Researcher: The target is Ferlin 2, C2 domain, from Toxoplasma gondii.

Target sequence: RKAVIDTNQVVEREAGSRLYHVYVTAYRVEDLPRSSKGARDPFVTCEFAGCKLKSTQARGCCSHTFNECFRFPVVTPLPEDAILIKIWDWNFMKADELIAVGRISFSELRTRQMVPRWF

Starting binder: NQPIRFMIFVLIIEYYKNGKDDDLEDPELEKSLSEFLQSLTPEERKDFLENMLKTIDEFMEEDEYLKDPGSEDYKRLQKVKRALEKAAKAN

Predicted starting complex, target first:
Amino acid sequence: RKAVIDTNQVVEREAGSRLYHVYVTAYRVEDLPRSSKGARDPFVTCEFAGCKLKSTQARGCCSHTFNECFRFPVVTPLPEDAILIKIWDWNFMKADELIAVGRISFSELRTRQMVPRWF
Amino acid sequence: NQPIRFMIFVLIIEYYKNGKDDDLEDPELEKSLSEFLQSLTPEERKDFLENMLKTIDEFMEEDEYLKDPGSEDYKRLQKVKRALEKAAKAN
């Protein structure tokens, strides 16, 4: 999954700006509690730099490996610092249920190139 | 701990880096990456790395700036790709 493929993004770097590509892999969810309607149908959203991206949807599981990568091409300074990851339970005829939220601070991570994180 | 757990892996590539390599010699980061990869089966490691490398390749194909083999950003992306390949091989 790609966040935005924008080949028209400004390539010229302004003084003080930094260009980054941030890859967020939603790898795996575990131990989803059953709902009143049975096992969950999870999917992941990732919000960063004004973009919101969504994974494929799993069906009827308590654990699932997504292994789906979101790509965010960004130029600093950013409007907000947070990479927000949300785990949802899909519902056929009503609003999806938010199950879990994880927040990662971009500014805390940008000096590192690779960071695994469990939530 | 909470009953729900989920795993995220974040990779950040900074373009136009001025020679500061703040994280390259961080043994705790390297250990953390190795532990993540070791928590995966060999098949899962392969799938993870193939997907990550495919995503990077697709990005390079779509960006004229990143297609230039002489550019520092291209060289830097190749270095990141090799590090990912090396990490998989070591695990």
């Amino acid at each position: 999954r790609k966040a935005v493929i924008d080949t028209n993004q400004v390539v010229e770097r302004e003084a003080g700006s930094r260009l980054y590509h941030v890859y967020v892999t939603a790898y795996r969810v575990e131990d989803l509690p059953r709902s009143s309607k049975g096992a969950r149908d999870p999917f992941v959203t990732c919000e960063f730099a004004g973009c919101k991206l969504k994974s494929t949807q799993a069906r009827g599981c308590c654990s699932h490996t997504f292994n789906e990568c979101f790509r965010f091409p960004v130029v600093t300074p950013l409007p907000e610092d947070a990479i927000l990851i949300k785990i949802w339970d899909w519902n056929f005829m009503k609003a999806d249920e938010l199950i879990a939220v994880g927040r990662i601070s971009f500014s805390e991570l940008r000096t590192r190139q690779m960071v695994p994180r469990w939530f | 701990n909470q009953p729900i757990r989920f795993m995220i892996f974040v990779l950040i590539i900074e373009y136009y880096k001025n020679g500061k390599d703040d994280d390259l010699e961080d043994p705790e980061l390297e250990k953390s990456l190795s532990e993540f990869l070791q928590s995966l089966t060999p098949e899962e490691r392969k799938d993870f790395l193939e997907n990550m490398l495919k995503t990077i390749d697709e990005f390079m194909e779509e960006d004229e700036y990143l297609k230039d083999p002489g550019s520092e950003d291209y060289k830097r992306l190749q270095k990141v790709k090799r590090a990912l390949e090396k990490a998989a091989k070591a695990n």

Everything said here about structure or binding comes from computational models, and no experiment has checked any of it. Choose one label for the variant with F6->Y, in the first strand, and D26->E, in the first helix: beneficial, detrimental or neutral?

Modeller: Detrimental, by prediction. In the starting binder, F6 sits in a greasy patch of the target made by V29, I85, I87, A100, V101, G102 and F119, while D26 only grazes target R112. With both changes the model no longer settles on a pose worth trusting. Tyrosine's added hydroxyl may be unwelcome among such nonpolar neighbours, but the pair was tried together, so the blame can't be assigned. The start remains the running best.

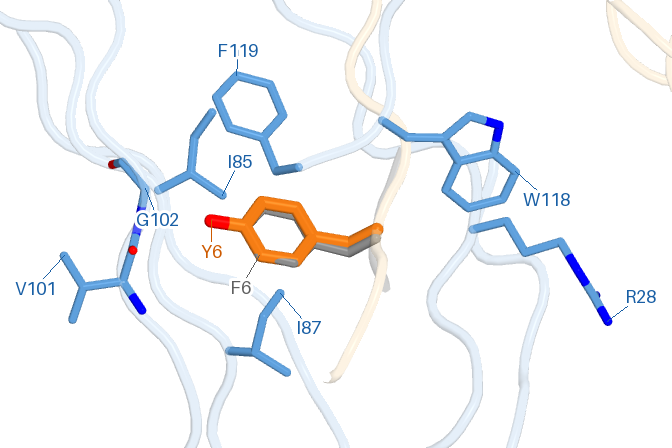
F6->Y in close-up, with the old side chain in gray, the new one in orange and target residues including I85, I87, V101 and F119 in blue. Dashes in these pictures mark polar contacts in a single prediction; the discussion ignores those that don't recur across predictions.

Researcher: What happens to binding in the Y16->E variant? That residue is in the loop after the first strand.

Modeller: It likely goes up. Y16 leans on target R13 and L19; E16 gives up that contact with L19 and forms a salt bridge with R13. A negative side chain plausibly suits this positively charged corner. This is a single change, so the predicted gain belongs to it, and E16 joins the running best.

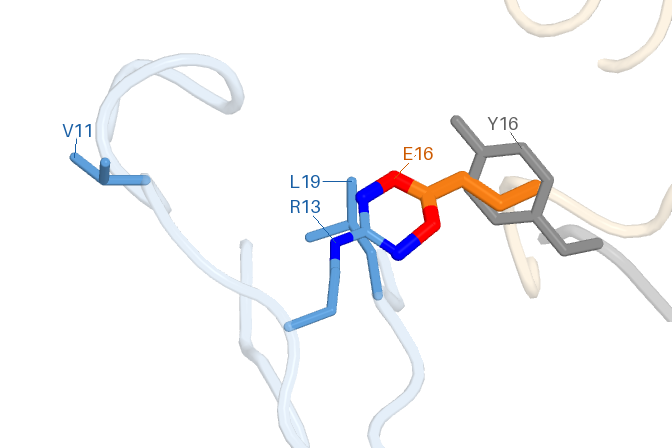
Y16->E in close-up, with target residues V11, R13 and L19.

Researcher: Could F9->L, in the first strand, together with F59->I, in the second helix, boost the avidity of the binder for the target?

Modeller: No, the pair likely reduces binding. L9 keeps the backbone hydrogen bond with target T25 and touches M114 and P116. At the other site, F59 lies against target Y23 and R71, and I59 keeps only Y23. The loss of an aromatic ring there may matter, though the two changes aren't separated. Neither is kept.

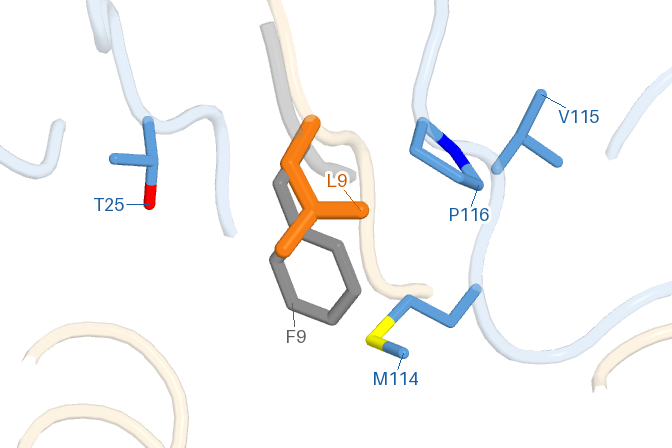
F9->L in close-up, with target residues T25, M114, V115 and P116.

Researcher: Briefly: D22->P with L24->M, both in the first helix, and binding?

Modeller: Improves it, the model suggests. The contacts don't say why: neither position touches the target steadily before or after. Any benefit would have to be indirect, perhaps through the binder's own fold, and which change supplies it is unknown. Both P22 and M24 enter the running best.

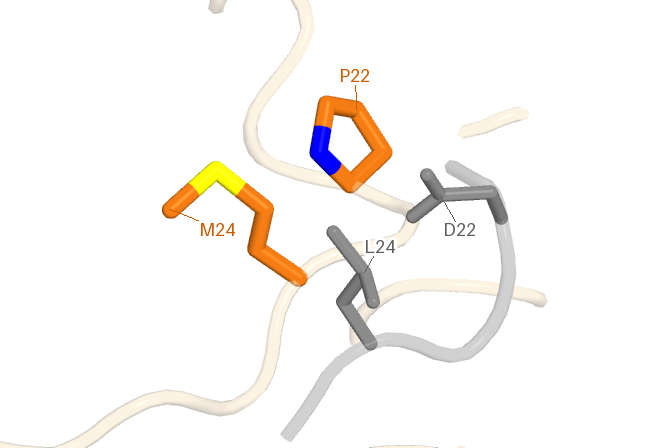
D22->P and L24->M in close-up, the old binder laid onto the new pose, with no target residue near enough to be drawn.

Researcher: Can you tell me whether binding gets worse or better with I4->F, L11->F and I12->S? I4 is in the loop leading into the first strand, and the other two are in the strand itself.

Modeller: Much worse, most likely. F4 actually gains neighbours, reaching target D31, I99 and A100 as well as L32 and P33. F11 keeps its place on Y23 and adds M114. S12 is the one that loses ground: I12 touches target Y20, V22, F106 and L109, and serine holds only V22 and L109. A small polar side chain is a poor filler for a greasy pocket, which makes I12->S a suspect but not a proven culprit. The running best is unchanged.

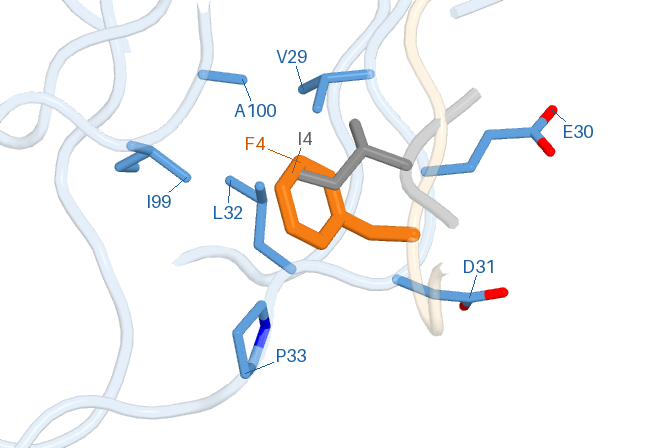
I4->F in close-up, with target residues V29 to P33, I99 and A100.

Researcher: Choose one label for F9->K with E14->L, both in the first strand: beneficial, detrimental or neutral?

Modeller: Strongly detrimental, by prediction. F9 rests on target M114, and E14 makes a salt bridge with target R18 while touching Y20. With K9 and L14, no reliable pose emerges. One change puts a charge beside a nonpolar residue and the other removes a charge that has a partner, so either could hurt. Both are dropped.

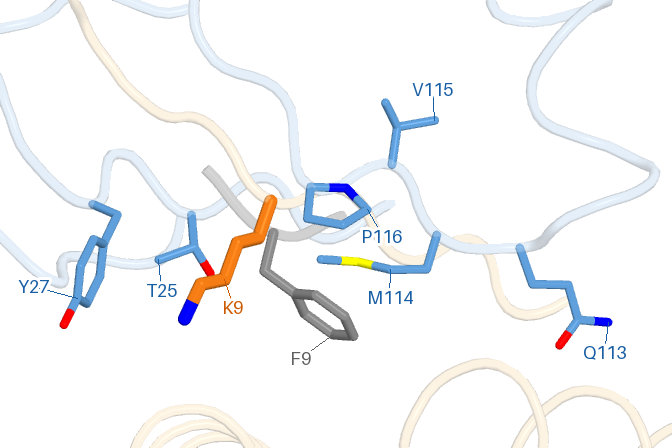
F9->K in close-up, with target residues T25, Y27 and Q113 to P116.

Researcher: What happens to binding in the variant with L11->M, in the first strand, and F48->I, in the second helix?

Modeller: It likely goes down. M11 keeps the backbone hydrogen bond with target Y23, still covers that ring and adds M114. F48 lies on target T25 and Y27, whereas I48 keeps only Y27. Losing aromatic surface at position 48 is a possible reason, but the test doesn't isolate it. The running best stands.

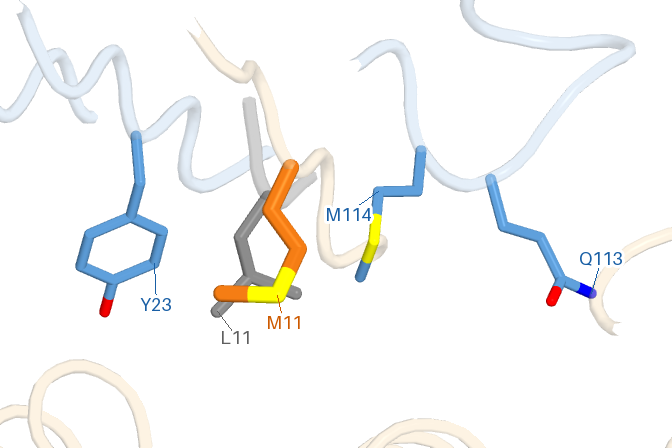
L11->M in close-up, with target residues Y23, Q113 and M114.

Researcher: Could E16->D, paired with F59->I, boost the binder's avidity?

Modeller: No, it likely reduces binding. In the running best, E16 now pairs with target R18; the shorter D16 pairs with R13 instead. F59 again gives up R71 when it becomes isoleucine. The whole pose also shifts, so the result can't be pinned on either side chain. Neither change is carried forward.

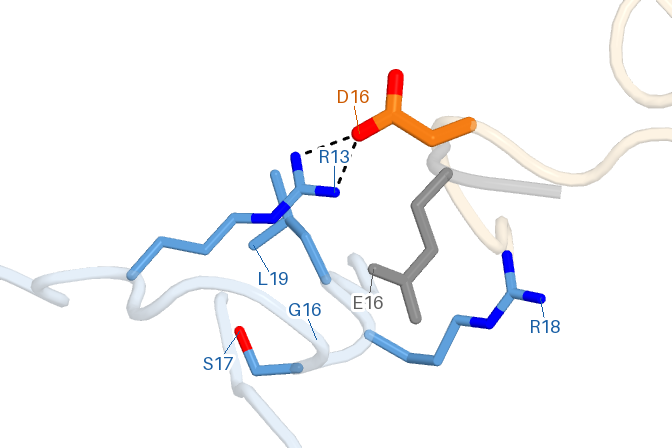
E16->D in close-up, with target residues R13, G16, S17, R18 and L19.

Researcher: Briefly: D47->K, in the second helix, and binding?

Modeller: Impairs it, according to the model. D47 is hydrogen-bonded to target N67, partly through its own backbone. K47 merely brushes N67. Lysine is longer and carries the opposite charge, and losing those hydrogen bonds is the likeliest reason. D47 stays.

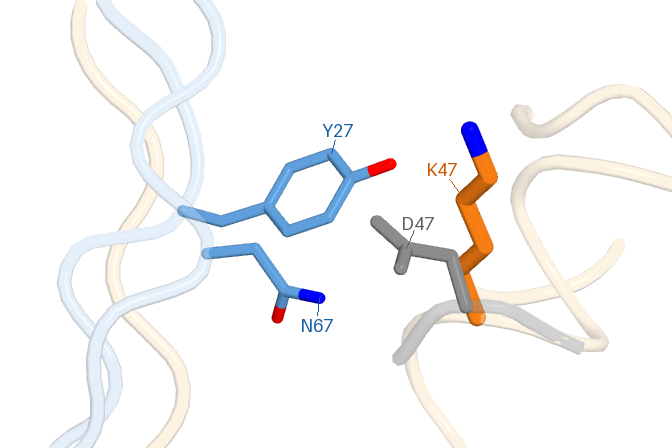
D47->K in close-up, with target residues Y27 and N67.

Researcher: Does D47->E, which keeps the charge, make binding worse or better?

Modeller: Worse, most likely. E47 also slips to a glancing contact with target N67, without the hydrogen bonds. Since the negative charge is preserved here, charge alone evidently isn't enough; the extra length of glutamate may be the problem. The running best keeps D47.

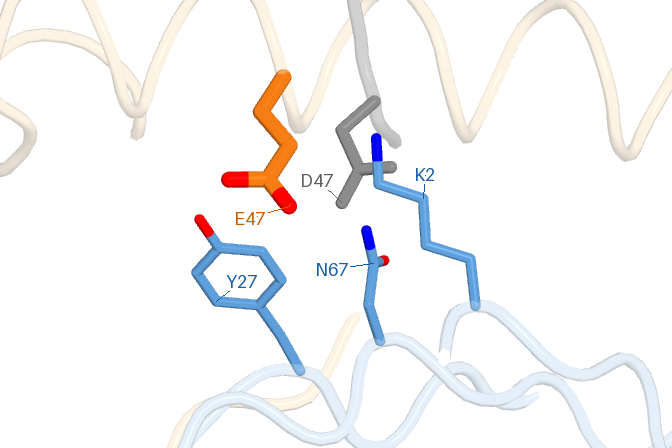
D47->E in close-up, with target residues K2, Y27 and N67.

Researcher: Now three changes in the first strand: I8->G, I12->E and E14->D. Beneficial, detrimental or neutral?

Modeller: Detrimental, and by a wide predicted margin. I8 fills space against target I85 and I104, and G8, with no side chain, only skims V115 and P116. E12 finds a salt bridge with target R110 but abandons V22, F106 and L109. D14 keeps its salt bridge with R18 and loses Y20. The lost greasy contact probably outweighs the new charge pair, though the three effects can't be split. None is kept.

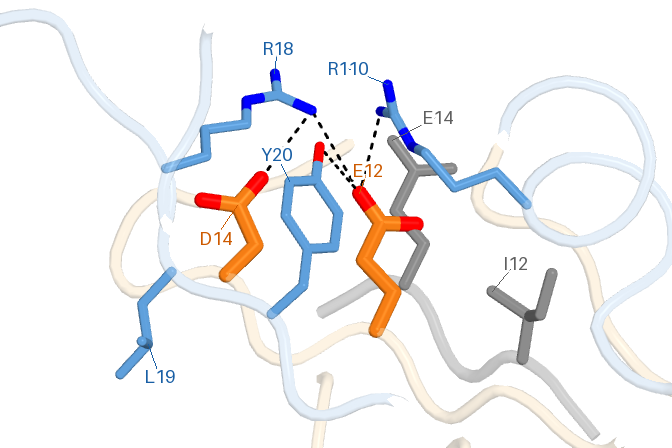
I12->E and E14->D in close-up, the old binder laid onto the new pose, with target residues R18, L19, Y20 and R110.

Researcher: What happens to binding with K17->S, in the loop after the first strand, and D63->E, in the loop after the second helix?

Modeller: It likely goes up. Position 17 has no steady target contact either way. D63 has none, but E63 forms a salt bridge with target K2, perhaps because its longer side chain reaches further. That is a plausible source of the gain, not a demonstrated one, as the changes came together. S17 and E63 both join the running best.

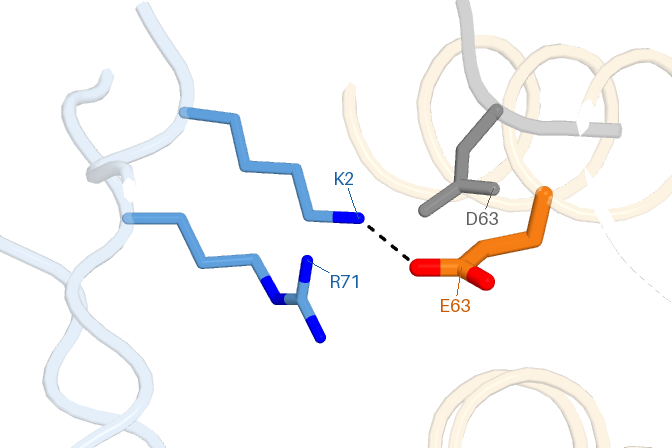
D63->E in close-up, the old binder laid onto the new pose, with target residues K2 and R71.

Researcher: Could M7->A, in the first strand, along with E16->Y, which restores the starting residue, boost avidity?

Modeller: No, it likely reduces binding, and severely. A7 keeps M7's backbone hydrogen bonds with target Y27 and R28 and still meets Y27 and W118, but it no longer reaches P116. Y16 regains target R13 and L19. Alanine's smaller side chain covers less of the surface, which may be the cost, although the pair leaves this open. M7 and E16 remain.

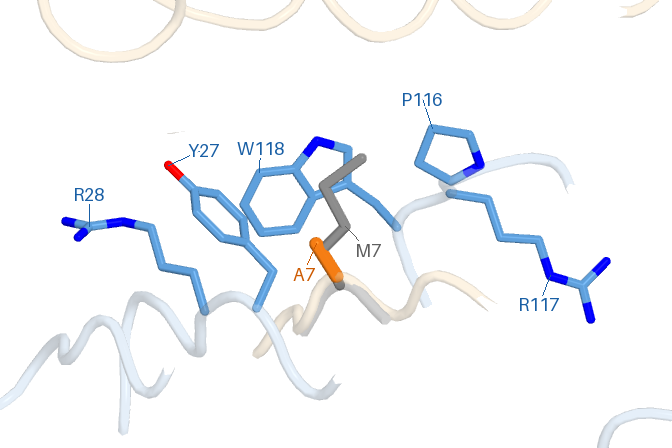
M7->A in close-up, with target residues Y27, R28, P116, R117 and W118.

Researcher: Briefly: I4->E alone, and binding?

Modeller: Impairs it badly, by prediction. I4 nestles among target V29, L32, I99 and A100; E4 leaves all four and touches only F119. A charged side chain is a poor match for that nonpolar pocket. With nothing else altered, the predicted loss belongs to this change. I4 stays.

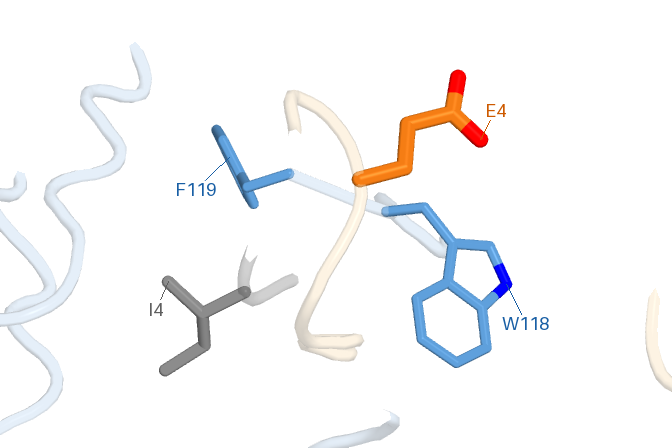
I4->E in close-up, the old binder laid onto the new pose, with target residues W118 and F119.

Researcher: And I4->E with I13->F, in the first strand: worse or better?

Modeller: Far worse, most likely. No dependable pose comes back. I13 normally makes a backbone hydrogen bond with target H21 and lies on Y23, but what F13 does can't be read from this model. E4 is already very damaging alone, so it probably contributes here. The running best is untouched.

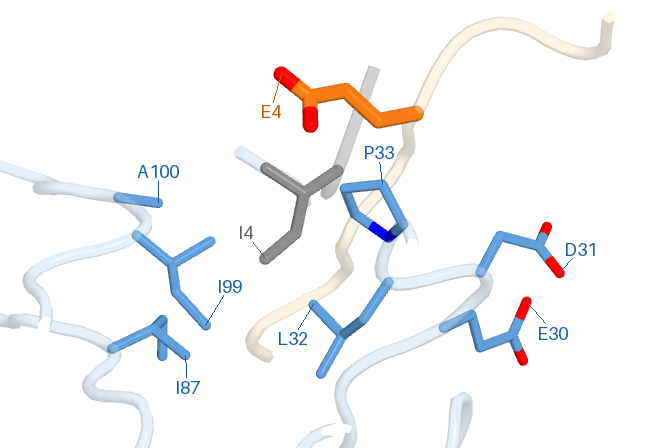
I4->E in close-up, with target residues E30 to P33, I87, I99 and A100.

Researcher: Choose a label for Q2->K, near the start of the chain, E14->D, and L40->M, in the loop before the second helix.

Modeller: Strongly detrimental, by prediction. K2 does better locally, settling on target D31, which Q2 barely meets; opposite charges fit there. D14 keeps both the salt bridge with target R18 and the contact with Y20. M40, however, loses L40's contact with P116. That may contribute, but the contacts don't fully account for so large a drop. All three are set aside.

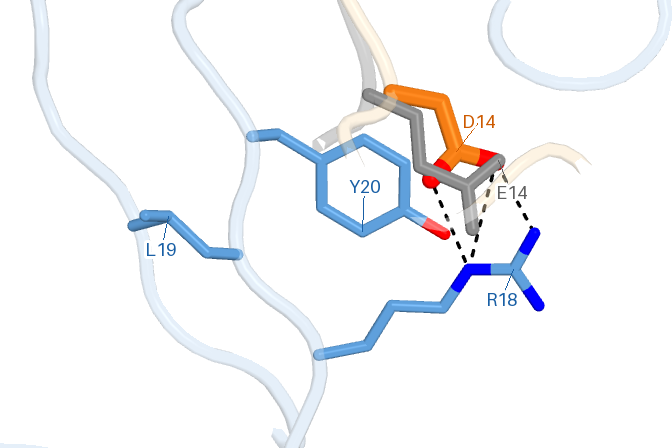
E14->D in close-up, with target residues R18, L19 and Y20.

Researcher: What happens to binding with I4->E, I8->V and E14->D?

Modeller: It likely goes down a long way. E4 once more leaves its greasy pocket, now only skirting target E30, D31 and F119. V8 keeps I85, F119 and the backbone hydrogen bond with R117, losing just I104. D14 holds on to R18 and Y20. Given the result for E4 alone, it is the likeliest cause. Nothing is carried forward.

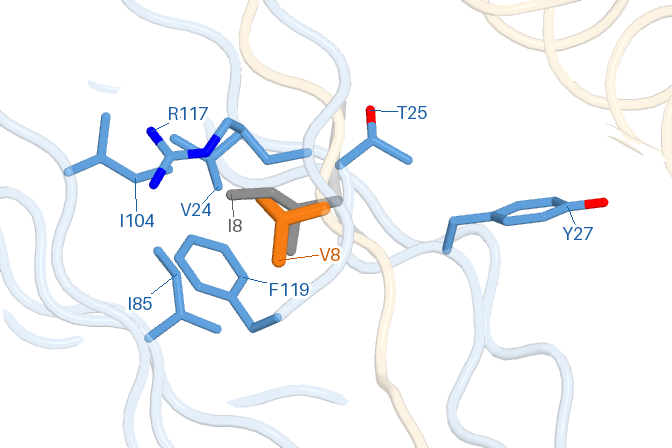
I8->V in close-up, with target residues V24, T25, Y27, I85, I104, R117 and F119.

Researcher: Could Q2->K, I8->V and E16->Y together boost avidity?

Modeller: Yes, the trio likely boosts binding. K2 again settles on target D31, a sensible pairing of opposite charges. V8 gives up I104 but keeps I85, F119 and the backbone hydrogen bond with R117. Y16 makes only marginal contact with R13 and R18. The gain can't be credited to any one of them, and all three enter the running best.

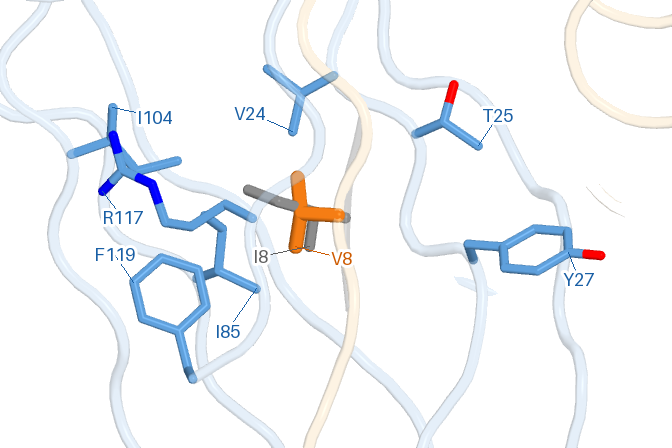
I8->V in close-up within the Q2->K, I8->V and E16->Y variant, with target residues including I85, I104, R117 and F119.

Researcher: Briefly: I13->F with S32->E, in the first helix, and binding?

Modeller: Impairs it severely, the model predicts. E32 gains a salt bridge with target R112, and F13 keeps I13's hydrogen bond with H21 and its contact with Y23. Elsewhere, N51's side chain loses its hydrogen bond to the backbone of target N67. These contacts don't clearly explain so large a fall; the bulk of phenylalanine is one possibility. The running best keeps I13 and S32.

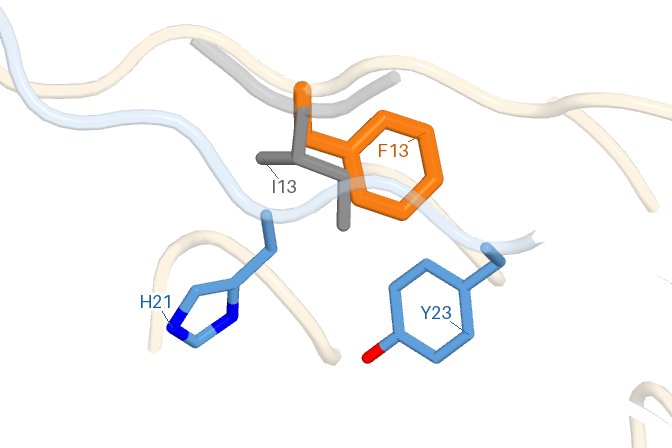
I13->F in close-up, with target residues H21 and Y23.

Researcher: Which design is the overall best, then?

Modeller: The one that took in Q2->K, I8->V and E16->Y. It is predicted to be far better than the start, from which it also differs by K17->S, D22->P, L24->M and D63->E. Position 16 is back to its original tyrosine.

Final binder: NKPIRFMVFVLIIEYYSNGKDPDMEDPELEKSLSEFLQSLTPEERKDFLENMLKTIDEFMEEEEYLKDPGSEDYKRLQKVKRALEKAAKAN

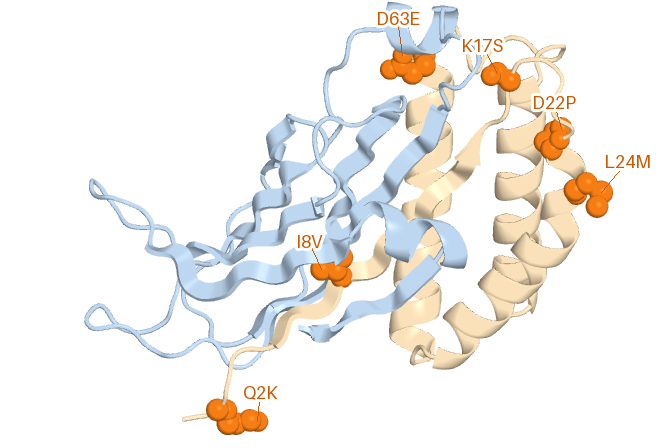
The whole final complex, with the target in pale blue, the binder in pale orange and the side chains that differ from the start as orange spheres.

Researcher: What does this target want from a binder?

Modeller: Above all, the predictions favor a greasy first strand whose backbone hydrogen-bonds along the target's edge. Position 4 needs a nonpolar side chain for the pocket around target V29, L32 and A100; glutamate there is the clearest thing to avoid. Positions 6, 8 and 12 also face nonpolar surface. Valine is tolerated at 8, while glycine at 8 and serine or glutamate at 12 appear only in losing combinations.

Researcher: And the rest of the strand?

Modeller: Keep M7, F9, L11 and I13, since every replacement tried there fell behind, though never alone. E14 has a natural partner in target R18. Leucine would discard that charge, and even aspartate, which keeps the salt bridge, turned up only in losing company.

Researcher: Beyond the strand?

Modeller: Keep D47: both lysine and glutamate, each tried alone, lost its hydrogen bonds with target N67. Aromatic F48 and F59 look worth holding, with less certainty. At the rim, match charges: K2 beside target D31 and E63 beside target K2 both belong to improved variants, though K2 also appeared in a losing one. Position 16 is less settled, because glutamate helped early and tyrosine returned later in a winning trio. And a new salt bridge is no guarantee: those gained by E12 and E32 came with large predicted losses.